Scientist: The target is region 4 of sigma-70 from Actinomycetes: MLSGMTALEDLQKLAERVREASQALETLRQQRDALIRDVRRSTDHTVPEIAEAAGVSQATVKTVVRGVR

The starting design is an antibody Fv: VH: QITLKESGPTLVKPTQTLTLTCTFSGFSLGIGDPAISWIRQPPGKALEWLASITGADYKRYNPSLKSRLTVTKDTSKNQVVLTMTNMDPVDTATYYCARVVEGNLDYWGQGTLVTVSS VL: DIQMTQSPSSLSTSVGDRVTITCRASQDVSDDLAWYQQKPGKAPKLLIYDATSLQSGVASRFSGSGSGTDFTFTISSLQPEDVATYFCQQIYSPNPTFGQGTKLEIK

Backbone model:
């Protein structure tokens, strides 16, 4: 009785933490992508340089920049 | 209306330092704004990129000329300044400043011819 | 440095003709390539960016194609006002180099 209810409560708490972490990650990805666009549009940095700094592929950089045009 | 205009001496003697000013209007040179580049073209020859500067004061130089070039800005005057030391007759060219957006030079000044001669 | 080589160096053709100019990069520059037009005594004008995209306000007879190392610039029907020198430029590397130019004249 007690351990079964405690196990479900523990599972529910962990599931909430996973959902919160997933949302935080998505927010950071959106912030990273916005910064990729800003750097490409208003600096002299090349696509390869931006890709290295952001930790993404050059193809990802181009997708991010062109998808907002 | 976006405009850029180069100003400075049109005649320079060998070994002297060239100072050129780019005055621009219709856009800002702040953090997040387009960059400014300097480009030159010897008479009848190819364009050569020299330097660039951003509103965040990030600077980049042509590696073959880096020891001779300095680029600075005065955002209060909407100006960018190029300095090139130890001028030589081979440096005779039309010098342009241009706006940089995503690496492309979308607006150019009219250019100024600088002749290096005794 | 990435060397850009244009072909031909000069071209003389007739109004209404299709014009083709090529640009070759010494190494892969993806589609990070621009085309400029320069009329005598004037500053260059951006025509094509990202290898294939037409700059705003540029006539639709101008086009670009290619990726990697081989690029083509085309004027579908030459007009008298198209007499100019045309340059490619790669913006893939930190030193954005230009081709040597192609001088276009009318017969």
């Amino acid at each position: 009785m007690l351990s079964g209810m405690t196990a479900l409560e523990d599972l529910q708490k962990l599931a909430e933490r996973v959902r919160e972490a997933s949302q935080a990650l998505e927010t950071l990805r959106q912030q990273r992508d916005a910064l990729i666009r800003d750097v490409r549009r208003s600096t002299d940095h090349t696509v390869p340089e931006i890709a290295e700094a952001a930790g993404v592929s050059q193809a990802t950089v181009k997708t991010v920049v062109r998808g907002v045009r | 209306q976006i405009t850029l205009k180069e100003s400075g001496p049109t005649l320079v003697k060998p070994t002297q330092t060239l100072t050129l000013t780019c005055t621009f209007s219709g856009f800002s040179l702040g953090i997040g704004d387009p960059a400014i580049s300097w480009i030159r073209q010897p008479p009848g020859k190819a364009l050569e990129w020299l330097a660039s500067i951003t509103g965040a004061d990030y600077k980049r130089y042509n590696p073959s000329l880096k020891s001779r070039l300095t680029v600075t800005k005065d955002t209060s005057k909407n100006q960018v300044v190029l300095t090139m030391t130890n001028m030589d007759p081979v440096d005779t060219a039309t010098y342009y400043c241009a706006r940089v957006v995503e690496g492309n030079l979308d607006y150019w000044g009219q250019g100024t011819l600088v002749t290096v001669s005794s | 440095d990435i060397q850009m080589t244009q072909s031909p160096s000069s071209l003389s053709t007739s109004v209404g003709d299709r014009v083709t100019i090529t640009c070759r990069a010494s190494q892969d520059v993806s589609d990070d390539l621009a085309w400029y037009q320069q009329k005598p005594g004037k500053a260059p004008k951006l025509l094509i960016y990202d290898a294939t995209s037409l700059q705003s306000g540029v006539a639709s007879r101008f086009s670009g194609s290619g990726s990697g190392t081989d690029f083509t610039f085309t004027i579908s029907s030459l007009q008298p006002e198209d007499v100019a020198t045309y340059f490619c430029q790669q913006i893939y590397s930190p030193n954005p180099t230009f081709g040597q130019g192609t001088k276009l004249e009318i017969k």

How does it sit?

Colleague: Every structure and outcome here comes from computer prediction, with nothing measured in an assay. Numbering is sequential along each chain; binder residues are marked heavy or light, and the rest are the target's.

Heavy CDR2 lies along the target's Thr43, Asp44 and His45 loop and reaches Glu49, while heavy CDR1 and CDR3 meet the helical residues Arg40 to Ser42. Light Asp31, Asp32 and Asp50 face a basic patch of Lys62, Arg66 and Arg69, and light Tyr92 rests against Pro48 and Gln58.

Scientist: Heavy Gly32 makes a backbone hydrogen bond to Ser42, and heavy Arg60 bonds to His45 and pairs with Glu49. Does heavy Gly32→Asp + heavy Arg60→Gly outperform the start at binding?

Colleague: No, it is predicted to underperform. No reliable pose emerges, but glycine cannot replace arginine's salt bridge, which may contribute.

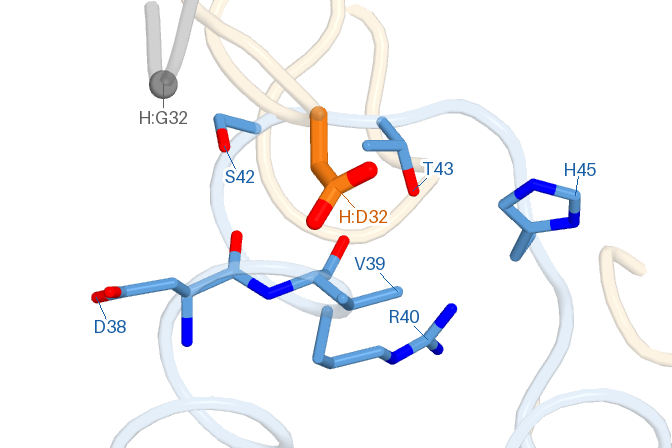
Heavy Gly32→Asp is overlaid on the earlier pose, with the old residue gray, the new orange, and target residues including Asp38 and Ser42 blue. In every panel, a dashed line is a polar contact in that particular model; some don't hold up in repeat predictions, and the text doesn't count them.

Scientist: Heavy Pro34 grazes Ser42, and light Ile91 grazes Arg40 and Thr46. What happens to affinity with heavy Pro34→Leu + light Ile91→Glu?

Colleague: Predicted affinity falls. The mutant's placement is uncertain, and such faint original contacts don't explain the loss.

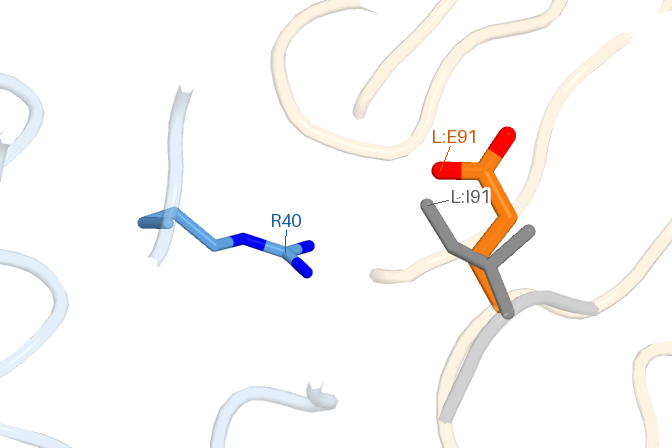
Light Ile91→Glu is overlaid on the earlier pose beside target Arg40.

Scientist: Light Tyr92 packs against Pro48 and Gln58 and hydrogen-bonds to the latter, while heavy Gly32 bonds to Ser42. Is heavy Gly32→Tyr + light Tyr92→Met harmful or helpful to the complex?

Colleague: Harmful, in the prediction, with no dependable pose. Methionine lacks the ring and hydroxyl that suit that surface, though either change could be responsible.

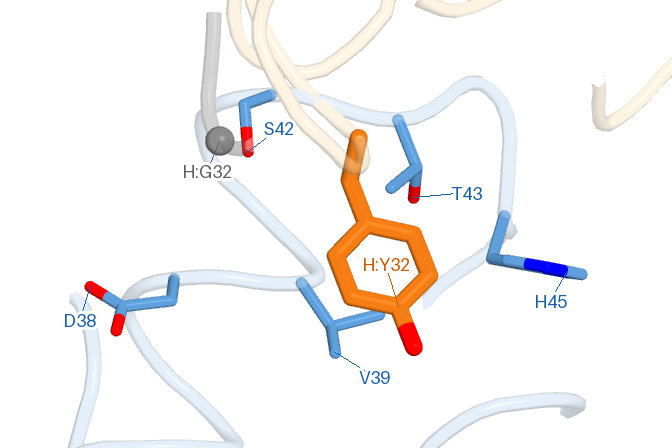
Heavy Gly32→Tyr is overlaid on the earlier pose near target Asp38 and Ser42.

Scientist: Heavy Asp33 brushes Ser42, and light Pro94 brushes Thr46 and Glu49. Good or bad for binding: heavy Asp33→Glu + light Pro94→Arg?

Colleague: Neither, as modelled, so the start stays. Heavy Glu33 only skims Arg41 and Ser42. Light Arg94 gains a salt bridge to Glu49, but heavy Arg60 loses its own and bonds to the Asp44 backbone. One bridge may simply replace another.

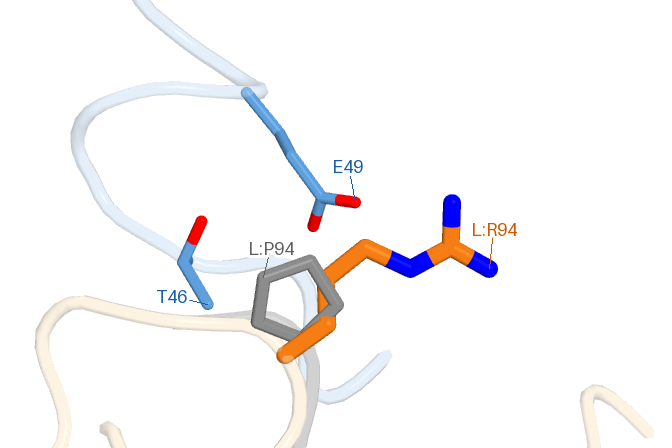
Light Pro94→Arg is shown with target Thr46 and Glu49.

Scientist: Heavy Val100 just reaches Asp44, while heavy Glu102 lies against Arg40 and Arg41, with a backbone hydrogen bond to Arg40. Does heavy Val100→Thr + heavy Glu102→Tyr outperform the start?

Colleague: No, it is expected to bind less well. Its pose is unresolved, but removing an acid beside two arginines plausibly costs attraction.

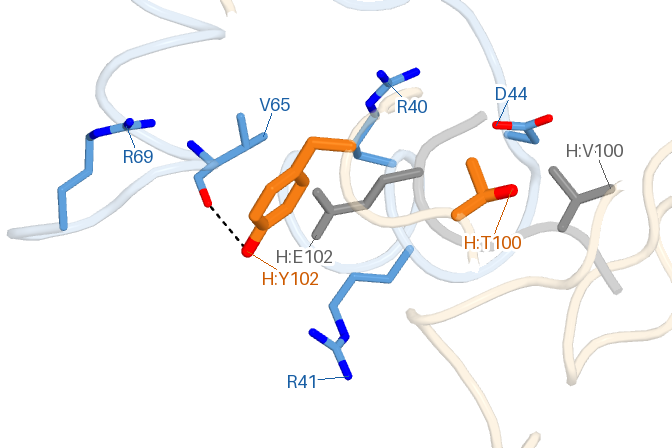
Heavy Val100→Thr + heavy Glu102→Tyr is shown with target Arg40, Arg41 and Asp44.

Scientist: Heavy Tyr58 rests on His45, and heavy Val101 grazes Arg41. What happens to affinity with heavy Tyr58→Glu + heavy Val101→Leu?

Colleague: Computed affinity rises, and both changes carry forward. Heavy Glu58 keeps the packing on His45 and adds a hydrogen bond to it, heavy Leu101 still only grazes Arg41, and heavy Gly32 gains a backbone bond to Arg41. The new bonds may explain the gain, though neither change is tested alone.

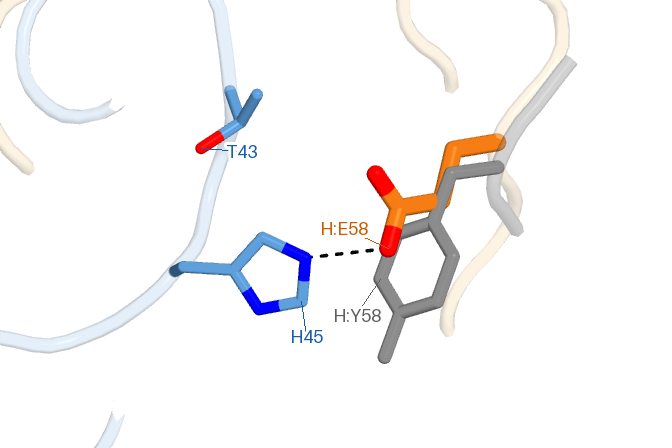
Heavy Tyr58→Glu is shown with target Thr43 and His45.

Scientist: Heavy Glu58 now holds His45, and light Asp31 forms salt bridges with Lys62 and Arg66. Is heavy Glu58→Tyr + light Asp31→Trp harmful or helpful?

Colleague: It is predicted to be very harmful against the best design so far, and has no trustworthy pose. The start accommodates heavy Tyr58, so suspicion falls more on the bulky, uncharged tryptophan, which cannot form those bridges.

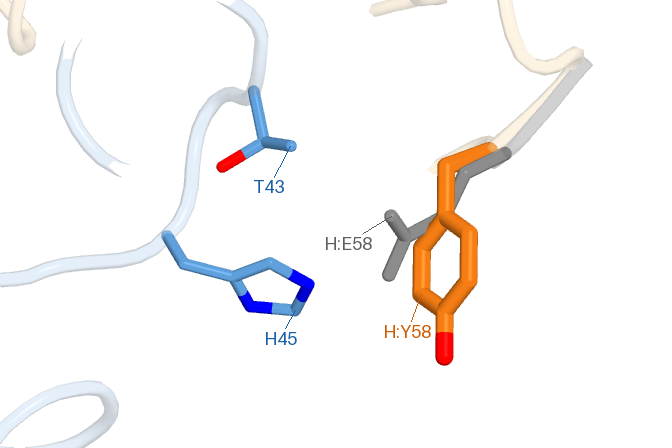
Heavy Glu58→Tyr is overlaid on the earlier pose beside target Thr43 and His45.

Scientist: Heavy Ser37 hardly reaches Asp44, and heavy Glu58 bonds to His45. Good or bad for binding: heavy Ser37→Lys + heavy Glu58→Ala?

Colleague: Good, by prediction, and this becomes the best design so far. Heavy Lys37 forms a salt bridge with Asp44, while heavy Ala58 has no lasting contact. The long, positive side chain probably gains more than is lost at His45.

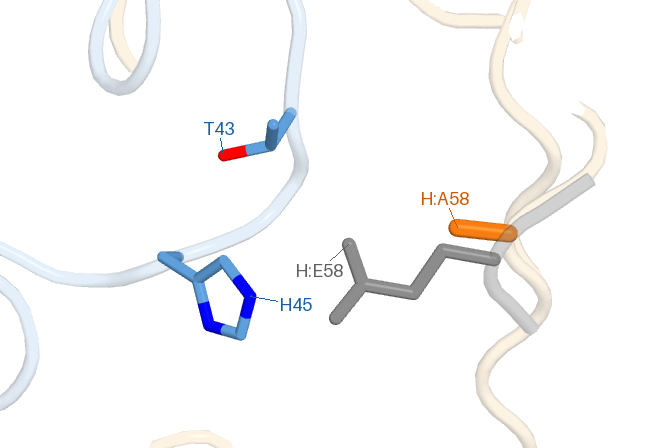
Heavy Glu58→Ala is shown with target Thr43 and His45.

Scientist: Heavy Gly32 has its backbone bond to Arg41, and light Tyr49, in the framework, skims Arg69. Does heavy Gly32→Asn + light Tyr49→Glu outperform the best design so far?

Colleague: No, its modelled binding is weaker. Heavy Asn32 keeps the backbone bond, but light Glu49 finds no stable partner. Perhaps the ring suits that spot, and an acid helps only where it can actually pair.

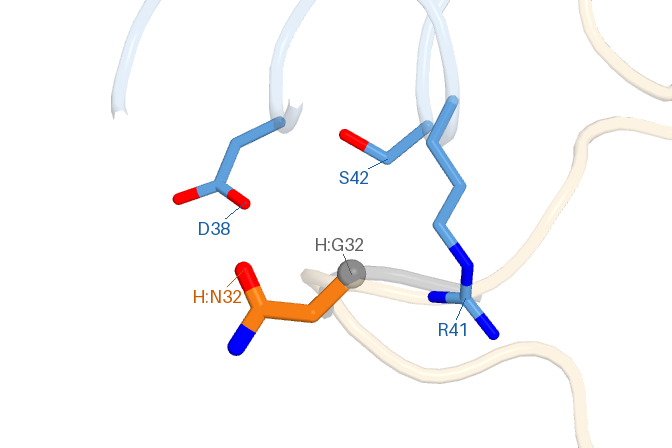
Heavy Gly32→Asn is shown with target Asp38, Arg41 and Ser42.

Scientist: Heavy Thr54 sits against Thr43, while heavy Arg60 lies on Asp44, bonds to its backbone and pairs with Glu49. What happens to affinity with heavy Thr54→Arg + heavy Arg60→Gly?

Colleague: Predicted affinity falls sharply, and the placement is unclear. Both mutants with heavy Gly60 fare worse, suggesting that the original arginine matters, although each carries a second change.

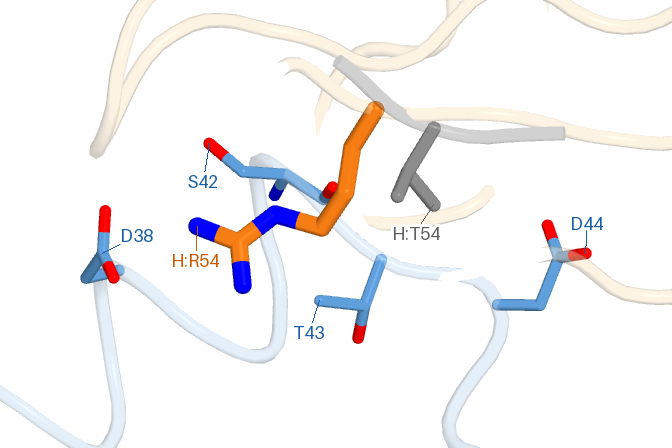
Heavy Thr54→Arg is shown with target Ser42, Thr43 and Asp44.

Scientist: Heavy Ala35 brushes Arg41, and heavy Ala58 has no regular partner. Is heavy Ala35→Pro + heavy Ala58→Glu harmful or helpful?

Colleague: Helpful, as computed, and both changes are kept. Heavy Pro35 nestles against Ser42 and Thr43, and heavy Glu58 regains its packing and hydrogen bond with His45. Proline may also stiffen its loop, but the credit can't be divided.

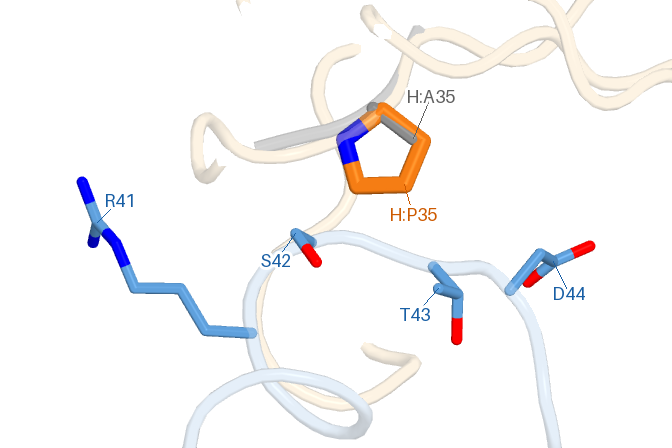
Heavy Ala35→Pro is shown with target Arg41, Ser42 and Thr43.

Scientist: Heavy Leu101 grazes Arg41, while heavy Glu102 holds Arg40 and now pairs with Arg69. Good or bad for binding: heavy Leu101→Val + heavy Glu102→Asn?

Colleague: Bad, the prediction says. Heavy Asn102 keeps the Arg40 contacts but lacks the charge to bridge to Arg69, a likely cost. Heavy Val101 makes no persistent contact, and light Ser30 loses its hydrogen bond to Lys62.

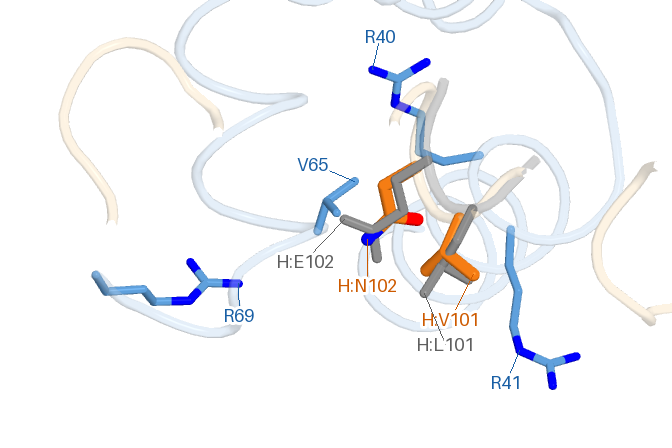
Heavy Leu101→Val + heavy Glu102→Asn is shown with target Arg40, Arg41 and Arg69.

Scientist: Light Asp32 pairs with Lys62 and Arg66, and light Ser93 just meets Thr46. Does light Asp32→Ser + light Ser93→Pro outperform the best design so far?

Colleague: No, it is predicted to underperform by a wide margin, without a settled pose. Serine cannot replace those salt bridges, and proline might also distort the loop beside light Tyr92.

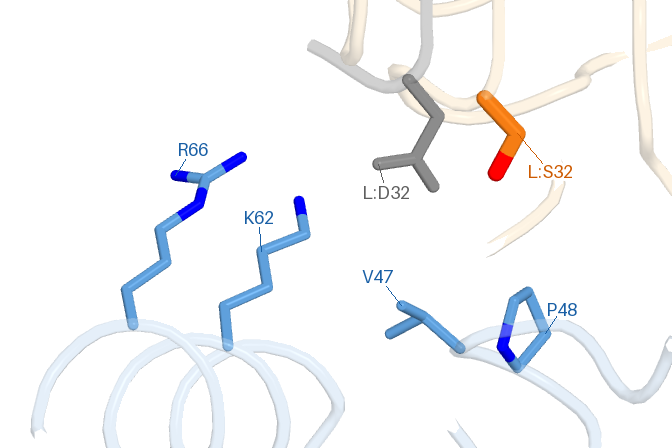
Light Asp32→Ser is shown with target Lys62 and Arg66.

Scientist: Heavy Ile36 has no consistent target contact, and heavy Leu101 skims Arg41. What happens to affinity with heavy Ile36→Leu + heavy Leu101→Asp?

Colleague: Expected affinity holds steady, and neither change is kept. Neither new residue engages the target, even with aspartate near Arg41, so these side chains seem to contribute little directly.

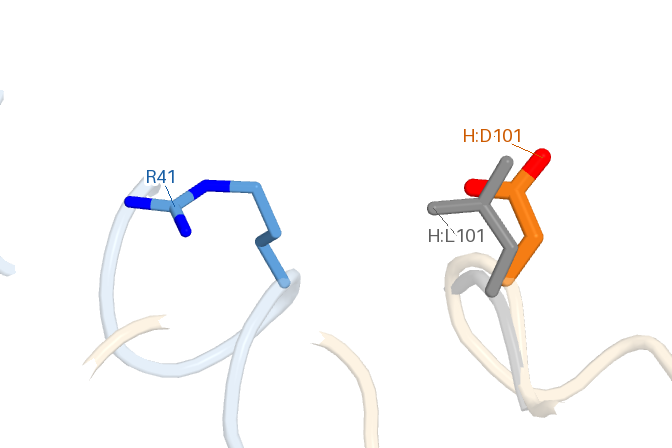
Heavy Leu101→Asp is shown with target Arg41.

Scientist: Light Asp31 bridges to Lys62 and Arg66, and light Ile91 brushes Arg40 and Thr46. Is light Asp31→Tyr + light Ile91→Pro harmful or helpful?

Colleague: Very harmful, as modelled. Light Tyr31 has no lasting contact, light Pro91 only brushes Thr46, and light Ser30 lets go of Lys62. New contacts from heavy Glu102 to Val65 and light Tyr92 to Thr46 don't compensate. Both aromatic replacements of light Asp31 accompany large losses, which points to its charge.

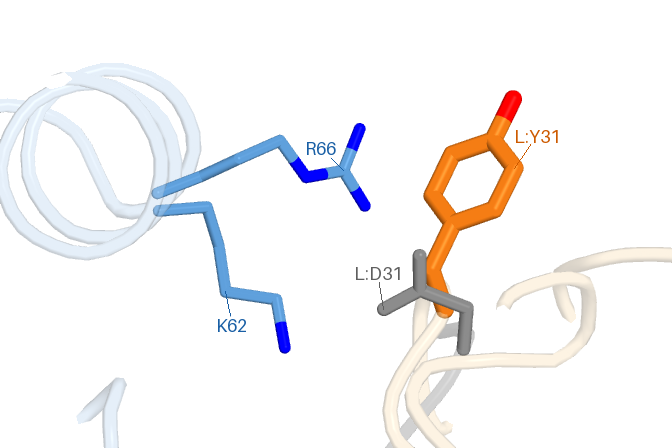
Light Asp31→Tyr is shown with target Lys62 and Arg66.

Scientist: Heavy Pro35 fits against Ser42 and Thr43, and light Ser93 grazes Thr46. Good or bad for binding: heavy Pro35→Lys + light Ser93→Ala?

Colleague: Very bad, by prediction. Light Ala93 still grazes Thr46. Heavy Lys35 bonds to the Arg41 and Thr43 backbones and lies against Thr43 and Asp44, but heavy Pro34 loses its packing on Arg41. Proline's compact shape may matter more than added hydrogen bonds.

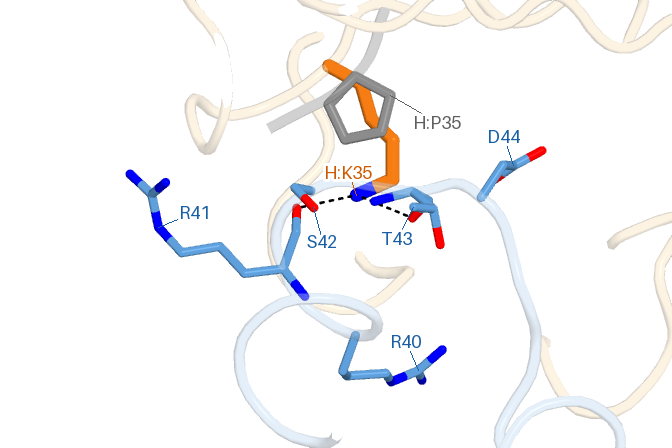
Heavy Pro35→Lys is shown with target Arg41, Ser42, Thr43 and Asp44.

Scientist: Heavy Thr54 rests on Thr43, and light Tyr92 holds Pro48 and Gln58. Does heavy Thr54→Leu + light Tyr92→Ser outperform the best design so far?

Colleague: No, computed binding is far weaker. Heavy Leu54 still meets Thr43, but light Ser92 only skims Thr46 and Pro48. Despite some new contacts elsewhere, heavy Lys37 loses its bridge to Asp44, heavy Ser52 its packing there, and light Ser30 its bond to Lys62. Losing the ring may unsettle both chains' fit, though leucine could contribute.

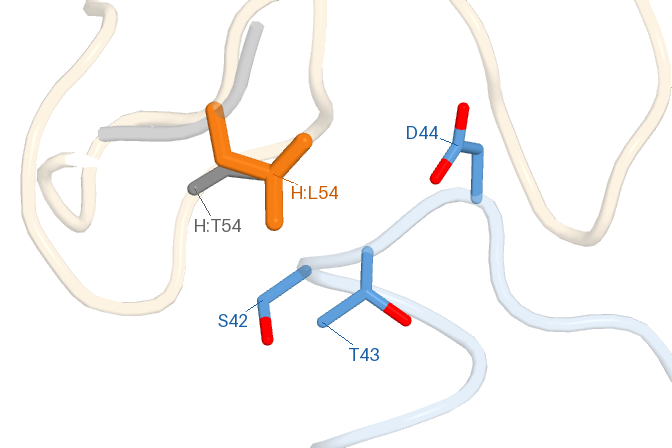
Heavy Thr54→Leu is shown with target Ser42, Thr43 and Asp44.

Scientist: Heavy Gly32 makes a backbone bond to Arg41, which heavy Leu101 grazes. What happens to affinity with heavy Gly32→His + heavy Leu101→Ile?

Colleague: Predicted affinity holds steady, so neither change carries forward. Heavy His32 keeps that bond and adds packing and a hydrogen bond with Asp38, while heavy Ile101 has no stable contact. The contacts don't explain why nothing is gained.

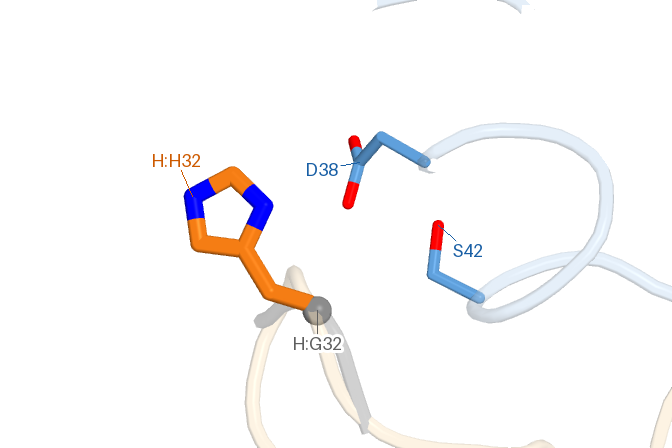
Heavy Gly32→His is shown with target Asp38 and Ser42.

Scientist: Which design ranks highest overall?

Colleague: The one with heavy Ala35→Pro + heavy Ser37→Lys + heavy Tyr58→Glu + heavy Val101→Leu. It is predicted to bind far better than the start, with moderate confidence in its interface. Its sequence is: VH: QITLKESGPTLVKPTQTLTLTCTFSGFSLGIGDPPIKWIRQPPGKALEWLASITGADEKRYNPSLKSRLTVTKDTSKNQVVLTMTNMDPVDTATYYCARVLEGNLDYWGQGTLVTVSS VL: DIQMTQSPSSLSTSVGDRVTITCRASQDVSDDLAWYQQKPGKAPKLLIYDATSLQSGVASRFSGSGSGTDFTFTISSLQPEDVATYFCQQIYSPNPTFGQGTKLEIK

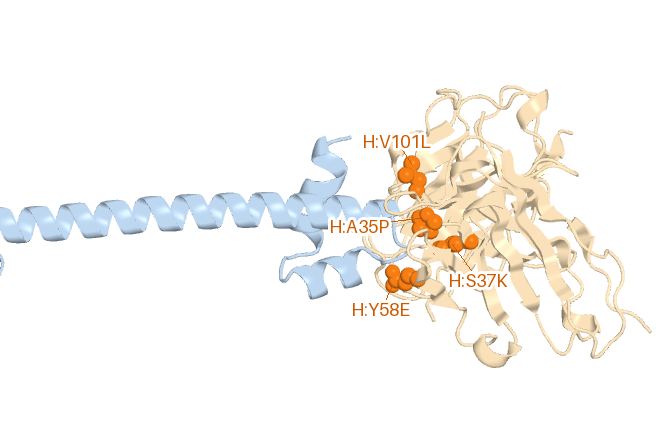
The whole final complex shows the target pale blue and the binder pale orange, with side chains that differ from the start as orange spheres.

Scientist: What does this target want from a binder?

Colleague: The predictions favor matching charges on two patches. The basic Lys62, Arg66 and Arg69 take acids at light 31, 32 and 50 and heavy 102. The acidic Asp44 and Glu49 take heavy Lys37 and heavy Arg60. Around them, the favored residues are a compact proline at heavy 35 against Ser42 and Thr43, a hydrogen-bonding glutamate at heavy 58 for His45, and tyrosine at light 92 over Pro48 and Gln58. Heavy 101 appears tolerant.

Since the changes come in pairs, these individual preferences are inferences. They argue against removing paired charges, replacing the ring at light 92, or adding a charge merely because an opposite one lies nearby.